An aspartate in a loop, directly beside a lysine, marks this site on the target, a zeta toxin domain-containing protein from a Planctomycetota bacterium. The binder is a nanobody, numbered sequentially rather than by an antibody scheme. All structures here are computed models, so read every effect on binding as a prediction, not a measurement.

Target: MNTVFMTIGFSGSGKSTYAKEYVKYHPDTRIVSPDAFRTMFNGEYKYLPEMDDVITQSTFDAAENLLQAGYNVIIDCGNLTKADDRRGKWKNLHADKFVAFLMPTHKPVDWYVKRRKRKPHRKMDLVTLVETEMRAFEPPTLDEFDEIVRIK

Starting nanobody: QVQLQESGGGLVQAGSSLRLACAATGSDFRNLIMGWYRQAPGKQRGMVAIITPSGSTDYADSVKGRFTISRDNAKNTVYLQMNSLKPEDTATYYCHARPRSSNSGVRRGERYWGQGTQVTVSS

A model of the two together, with the target as the first chain:
């Protein structure tokens, strides 16, 4: 049973921390992350909008390669909206099962802001970022995922 | 289109067994990922078990070792054998079907639900 997991959560919700902890105890599972590709391709973390298609395709191809090699894969990014060009694109991966790792979404804004590590080159203040994410957020459903794991 | 009809629910004492069945019509059953989901009052519907066309299975942690999903492609039917039932297993059980994710151009297959069958486990 090969599985794609998607972290779903706001900035500061602990997505990458959860993914890293998960793979410590699940050696059949690996992580792919658009932000890791941004760091690798640019020599440091930079968000360059003109790179978005290359970053997305690189993340998708890495996930496919891991699935073909017999690994499960965690797609470690926000995955906040379900449109086909957002989290819906990962449904094109060749997997038997799709699982959401839903991070806590009910905390006050300052809870997320205090927990978020600052990313270089991001100019929006963190409160505005989290509030924008909360307004855009579309909860995962069983029309999208076979299982939804709600993380504390 | 796929239509799903569950059967086999009922009221039983803790420690008992039940076998649920789900008959599928209207599509190529052999290519569907089949599953059982359950929903207790006041809770969200959740995965119990899934089975792929090739017979690979996965289970919720709470039912591993007690429940077994199986399929009979000749009868277009998926089963859930439920052993060592607990009061916590009390729920409406729903049959679920979907195709596998397809390559290129098909972002998701349609998902189908049965109407549900009630399982009640008394202590």
């Amino acid at each position: 049973m090969n599985t794609v997991f998607m972290t779903i959560g706001f900035s500061g919700s602990g997505k990458s921390t959860y993914a890293k902890e998960y793979v410590k105890y699940h050696p059949d599972t690996r992580i792919v992350s658009p932000d890791a590709f941004r760091t690798m391709f640019n020599g440091e973390y930079k968000y360059l909008p003109e790179m978005d298609d290359v970053i997305t395709q690189s993340t998708f191809d890495a996930a496919e390669n891991l699935l073909q090699a017999g690994y499960n894969v965690i797609i470690d990014c926000g995955n906040l909206t379900k449109a086909d060009d957002r989290r819906g694109k990962w449904k094109n991966l060749h997997a038997d099962k799709f699982v959401a790792f839903l991070m806590p979404t009910h905390k006050p804004v300052d809870w997320y802001v205090k927990r978020r590590k600052r990313k270089p080159h991001r100019k929006m203040d963190l409160v505005t970022l989290v509030e924008t994410e909360m307004r855009a957020f579309e909860p995962p459903t069983l029309d999208e995922f076979d299982e939804i794991v709600r993380i504390k | 289109q796929v239509q799903l009809q569950e059967s086999g629910g009922g009221l039983v004492q803790a420690g008992s067994s039940l076998r649920l069945a789900c008959a599928a019509t209207g599509s190529d059953f052999r290519n569907l990922i089949m599953g059982w989901y359950r929903q207790a009052p006041g809770k969200q519907r959740g995965m119990v078990a899934i089975i792929t066309p090739s017979g690979s299975t996965d289970y919720a942690d709470s039912v591993k070792g007690r429940f077994t999903i199986s399929r009979d492609n000749a009868k277009n039917t998926v089963y859930l054998q439920m052993n060592s039932l607990k009061p916590e297993d009390t729920a409406t059980y729903y049959c679920h079907a979907r195709p596998r994710s397809s390559n290129s151009g098909v972002r998701r297959g349609e998902r189908y639900w049965g109407q549900g069958t009630q399982v009640t486990v008394s202590s």

That aspartate, target Asp96, meets all three of the nanobody's binding loops (CDR1, CDR2 and CDR3), while the framework rests against target Leu142, Asp146 and Glu147. Every mutation is made in the current lead, initially the starting nanobody.

## Positions 101 and 102

Q: In CDR3, Ser101 hydrogen-bonds to the target's Lys91 backbone and lies against its Phe98, while Ser102 grazes its Asn92. What comes of changing serine 101 to arginine and serine 102 to tyrosine?

A: Predicted binding is about the same, and the pair is dropped. Arg101 hydrogen-bonds to target His94, while Tyr102 meets target Lys91, Phe98 and the Glu144 backbone. The new contacts may simply replace the old.

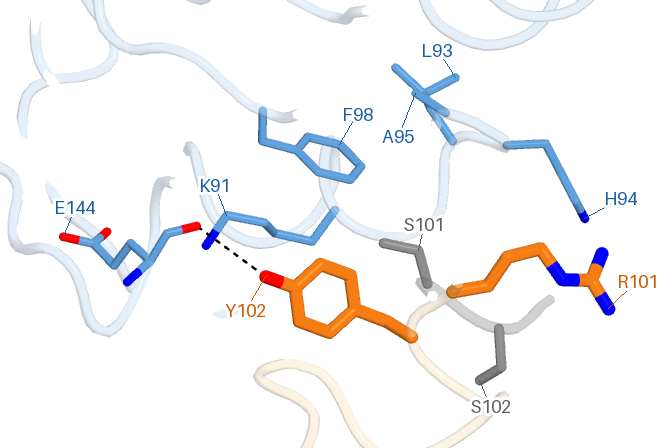
Serine 101 to arginine and serine 102 to tyrosine (old side chains gray, new orange), with target residues including Lys91, His94 and Phe98 in blue. Throughout, dashed lines are the polar contacts of just the one model drawn; the text goes by what most predictions agree on, which may be fewer bonds.

## Positions 102 and 104

Q: Ser102 only brushes target Asn92, and Ser104 has no lasting target contact. How about serine 102 to threonine with serine 104 to proline?

A: The pair is predicted to be tolerated without gain, so the current lead stays. Thr102 touches target His94, apparently adding little, and Pro104 finds no partner.

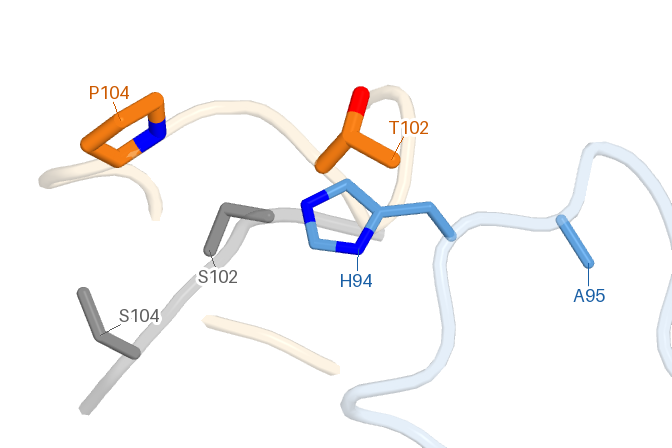
Serine 102 to threonine and serine 104 to proline, with target His94 and Ala95.

## Position 52

Q: Thr52 in CDR2 sits against target Met1 and Asp96. What does threonine 52 to arginine do?

A: It is expected to hurt badly and is discarded. The design cannot be placed reliably on the target. Arginine complements aspartate in charge, but may be too large here.

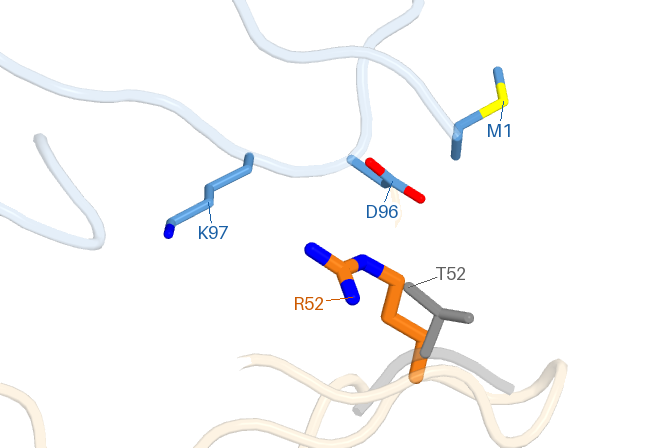
Threonine 52 to arginine, with target Met1, Asp96 and Lys97.

## Position 31

Q: Asn31 in CDR1 makes no consistent target contact. Does asparagine 31 to serine matter?

A: Little change in binding is predicted, and asparagine stays. Serine also lacks a partner, which probably explains the indifference.

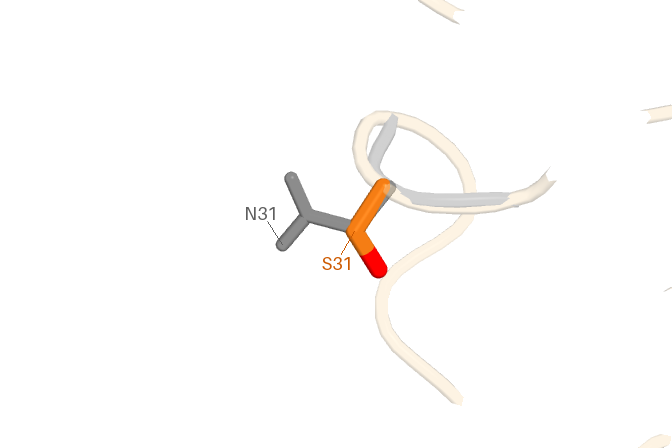
Asparagine 31 to serine, with no target residue near enough to draw.

## Position 33

Q: Ile33 in CDR1 leans on target Asp96. How does isoleucine 33 to histidine fare?

A: This design is predicted to bind far more weakly and is set aside. No dependable binding arrangement emerges. A flat, polar ring may fit poorly where a branched hydrocarbon sat.

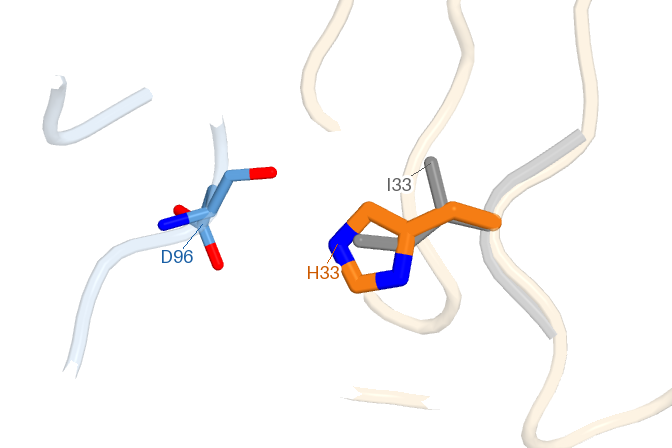
Isoleucine 33 to histidine, overlaid on the earlier complex beside target Asp96.

## Position 107

Q: Arg107 in CDR3 skims target Asp84, Lys91 and Asn92. What follows from arginine 107 to tyrosine?

A: Predicted to bind more tightly, this design becomes the current lead. Tyr107 rests against target Lys91, plausibly offering a packing surface while removing a positive charge near the lysine.

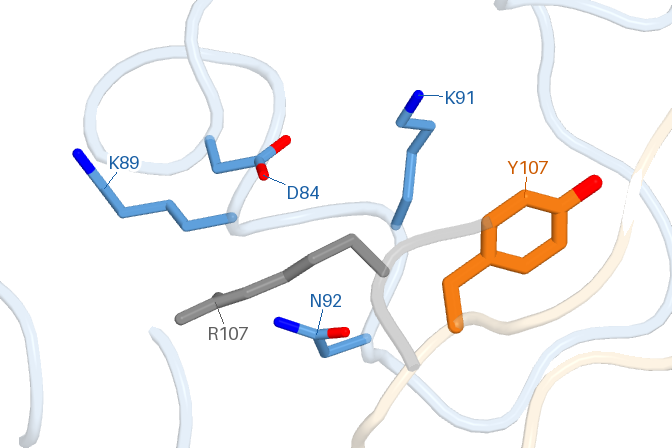
Arginine 107 to tyrosine, with target Asp84, Lys89, Lys91 and Asn92.

## Position 58

Q: Asp58 in CDR2 forms a salt bridge with target Lys97 and touches target Met1. What about aspartate 58 to glutamate?

A: The mutation is predicted to be severely damaging, so aspartate remains. The complex has no trustworthy model. Since charge is preserved, the extra length is the likely problem.

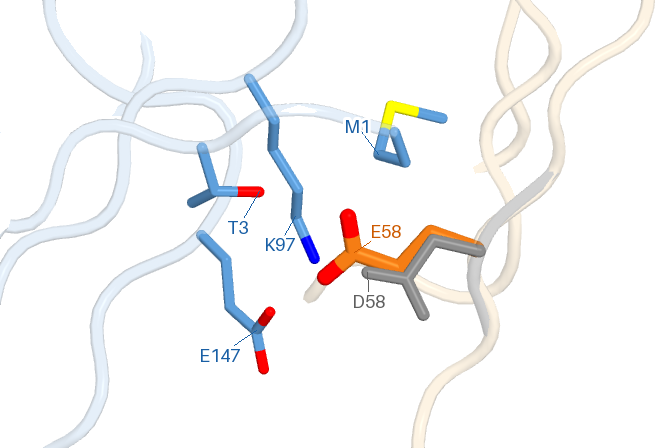
Aspartate 58 to glutamate, overlaid on the earlier complex near target Met1 and Lys97.

## Position 56

Q: Ser56 in CDR2 hydrogen-bonds to the backbone of target Met1. What is the effect of serine 56 to leucine?

A: Much weaker binding is predicted, and the mutation is dropped. The nanobody's placement becomes uncertain, perhaps because leucine adds bulk and lacks a hydrogen-bonding hydroxyl.

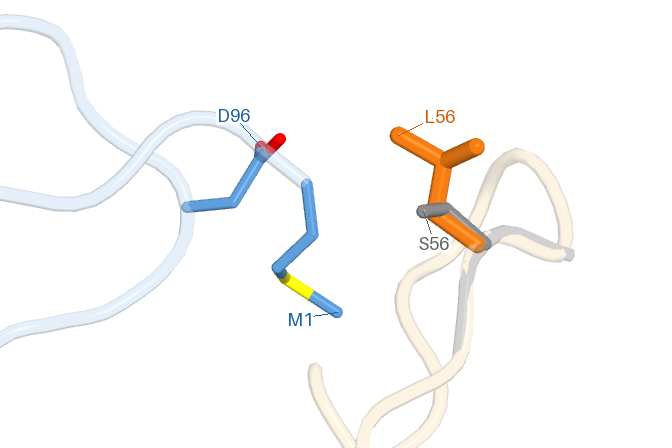
Serine 56 to leucine, overlaid on the earlier complex near target Met1 and Asp96.

## Positions 57 and 101

Q: Thr57 in CDR2 grazes target Met1, while Ser101 now hydrogen-bonds to the target's Leu93 backbone and touches its Phe98. What happens with threonine 57 to tyrosine plus serine 101 to valine?

A: Together they are expected to hurt greatly, and neither is kept. No reliable complex results. Added bulk at 57 or the lost hydroxyl at 101 could be responsible, but the two cannot be separated.

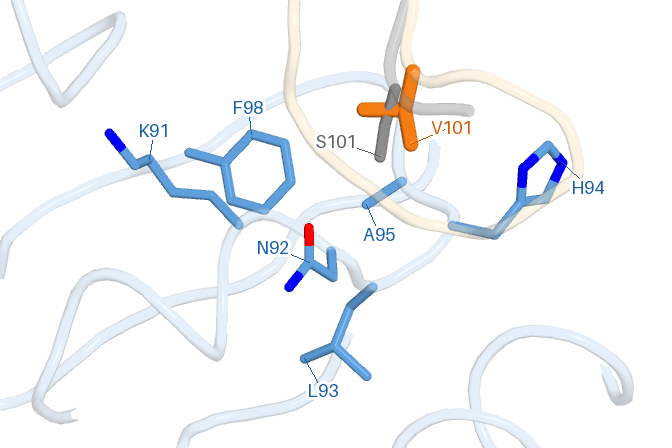
Serine 101 to valine, overlaid on the earlier complex near target Lys91, Leu93 and Phe98.

## Positions 33 and 57

Q: Ile33 lies against target Asp96, and Thr57 just reaches target Met1. What happens with isoleucine 33 to leucine plus threonine 57 to serine?

A: The pair is predicted to be advantageous, and both enter the current lead. Each keeps its predecessor's contact. Elsewhere, binder Arg108 gains a salt bridge to target Asp84, a hydrogen bond to the target's Gly88 backbone and packing against its Lys91. The benefit may thus be indirect, and neither mutation can be credited alone.

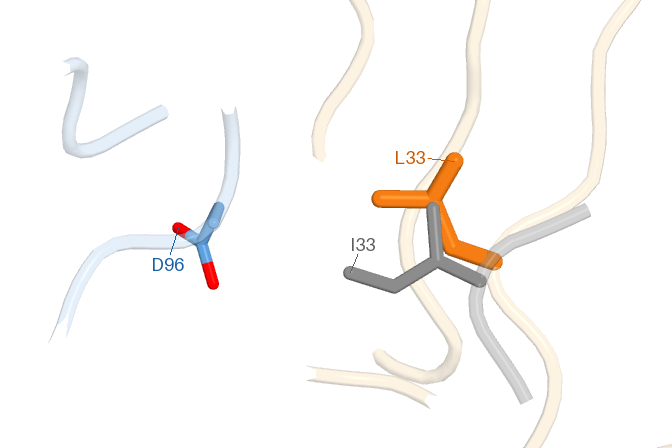
Isoleucine 33 to leucine, with target Asp96.

## Position 57

Q: Ser57 has only a glancing contact with target Met1. How does serine 57 to glutamate compare?

A: It is predicted to be roughly neutral, so serine stays. Glu57 makes the same faint contact, suggesting that its charge sits at the interface's edge.

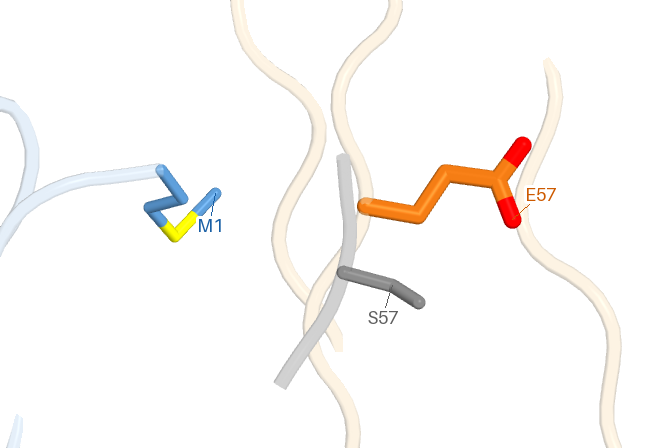
Serine 57 to glutamate, with target Met1.

## Position 33 again

Q: Leu33 rests on target Asp96. What does leucine 33 to alanine bring?

A: The design is predicted to bind much more weakly, and leucine is retained. Ala33 loses that contact. Binder Met47 also parts from target Lys97, Ser56 loses its bond to target Met1, and Arg108 its packing on target Lys91. A larger aliphatic side chain seems to help seat the wider interface.

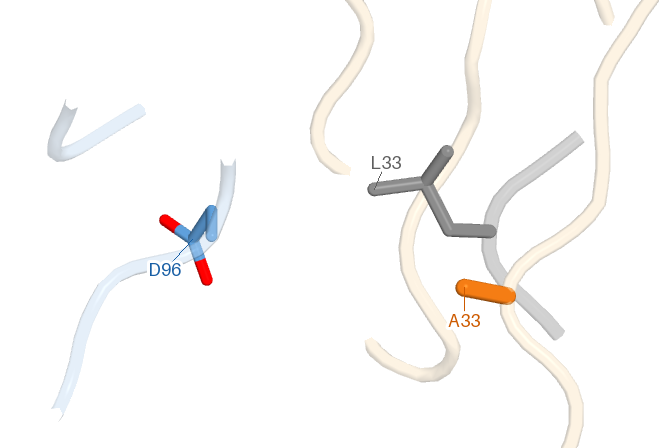
Leucine 33 to alanine, with target Asp96.

## Position 98

Q: Arg98 in CDR3 hydrogen-bonds to the target's Asp96 backbone and forms a salt bridge with its Asp146. What about arginine 98 to lysine?

A: This mutation is expected to help and joins the current lead. Lys98 makes both of the same interactions, so the contacts do not explain the gain.

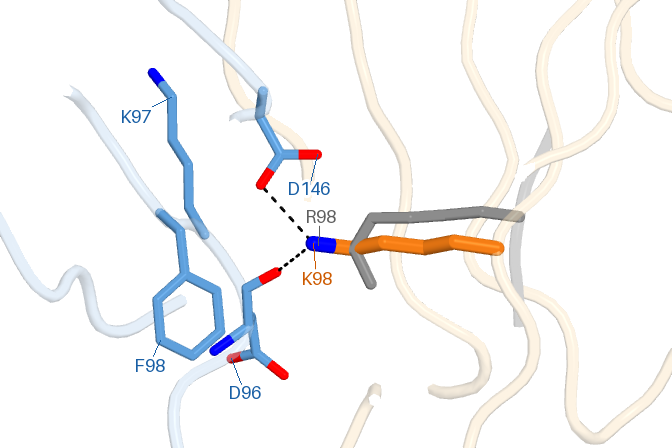
Arginine 98 to lysine, with target Asp96, Lys97, Phe98 and Asp146.

## Position 107 again

Q: In the current lead, Tyr107 lies against target Ala95 and Asp96. What results from the reversal, tyrosine 107 to arginine?

A: Weaker binding is predicted, so tyrosine stays. Arg107 finds no stable partner, binder Ser104 loses its backbone bond to target His94, and binder Val106 leaves target Asn92 and His94. The ring probably helps hold this stretch of CDR3 against the target.

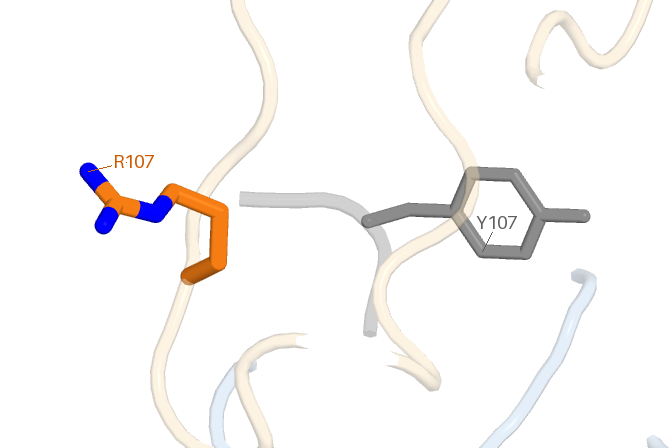
Tyrosine 107 to arginine, with the old binder overlaid on the new complex and no target residue near enough to draw.

## Position 109

Q: Gly109 in CDR3 has no regular target contact. How does glycine 109 to tyrosine turn out?

A: It is predicted to be highly damaging and is not kept. Tyr109 scarcely reaches target Asp143. Binder Arg100 gains a salt bridge to target Asp96, but binder Met47, Ser104 and Val106 lose contacts with target Lys97, His94 and Asn92, respectively. The loop's shape may depend on glycine's small size or flexibility.

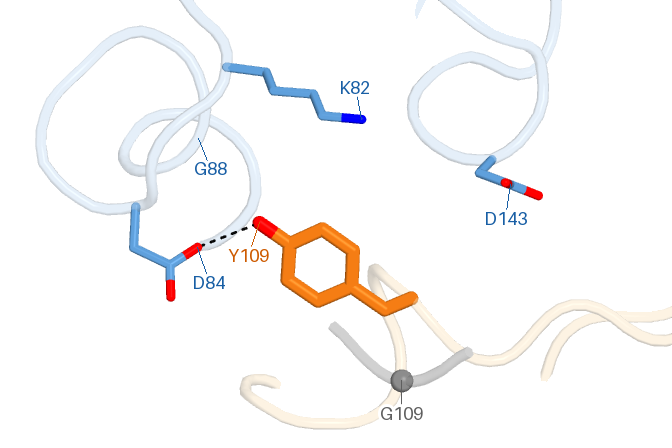
Glycine 109 to tyrosine, with target Lys82, Asp84, Gly88 and Asp143.

## What the target favors

The best design combines isoleucine 33 to leucine, threonine 57 to serine, arginine 98 to lysine and arginine 107 to tyrosine. It is predicted to bind far more tightly than the start, with a confidently modelled interface.

Final nanobody: QVQLQESGGGLVQAGSSLRLACAATGSDFRNLLMGWYRQAPGKQRGMVAIITPSGSSDYADSVKGRFTISRDNAKNTVYLQMNSLKPEDTATYYCHAKPRSSNSGVYRGERYWGQGTQVTVSS

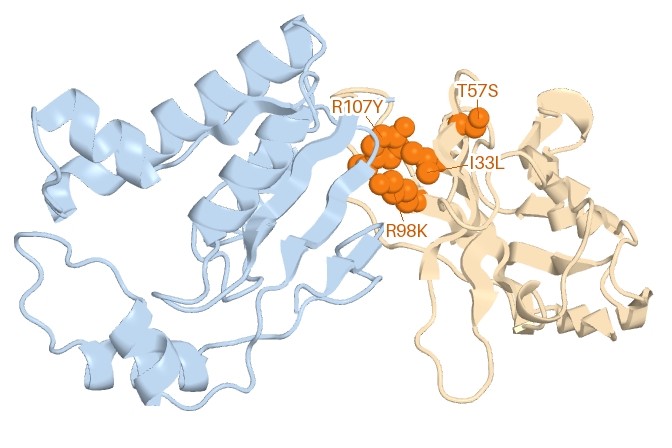
The final complex, with the target pale blue, the binder pale orange and the mutated side chains as orange spheres.

Around target Asp96, the predictions favor a branched aliphatic residue such as leucine at binder position 33, a compact threonine at 52 and tyrosine at 107. They favor matched charges nearby, with binder Asp58 on target Lys97 and binder Lys98 and Arg111 on target Asp146. Binder Ser56 supplies a small hydrogen-bonding partner for the target's Met1 backbone. Framework residues Tyr37, Arg45 and Trp113 cover target Leu142, though no mutation tests them.

The predictions argue against bulky replacements at binder positions 52, 56 and 109, histidine or alanine at 33, and a longer acid at 58. Even changes that preserve charge deserve individual checks, since one is expected to help at 98 and another to hurt badly at 58.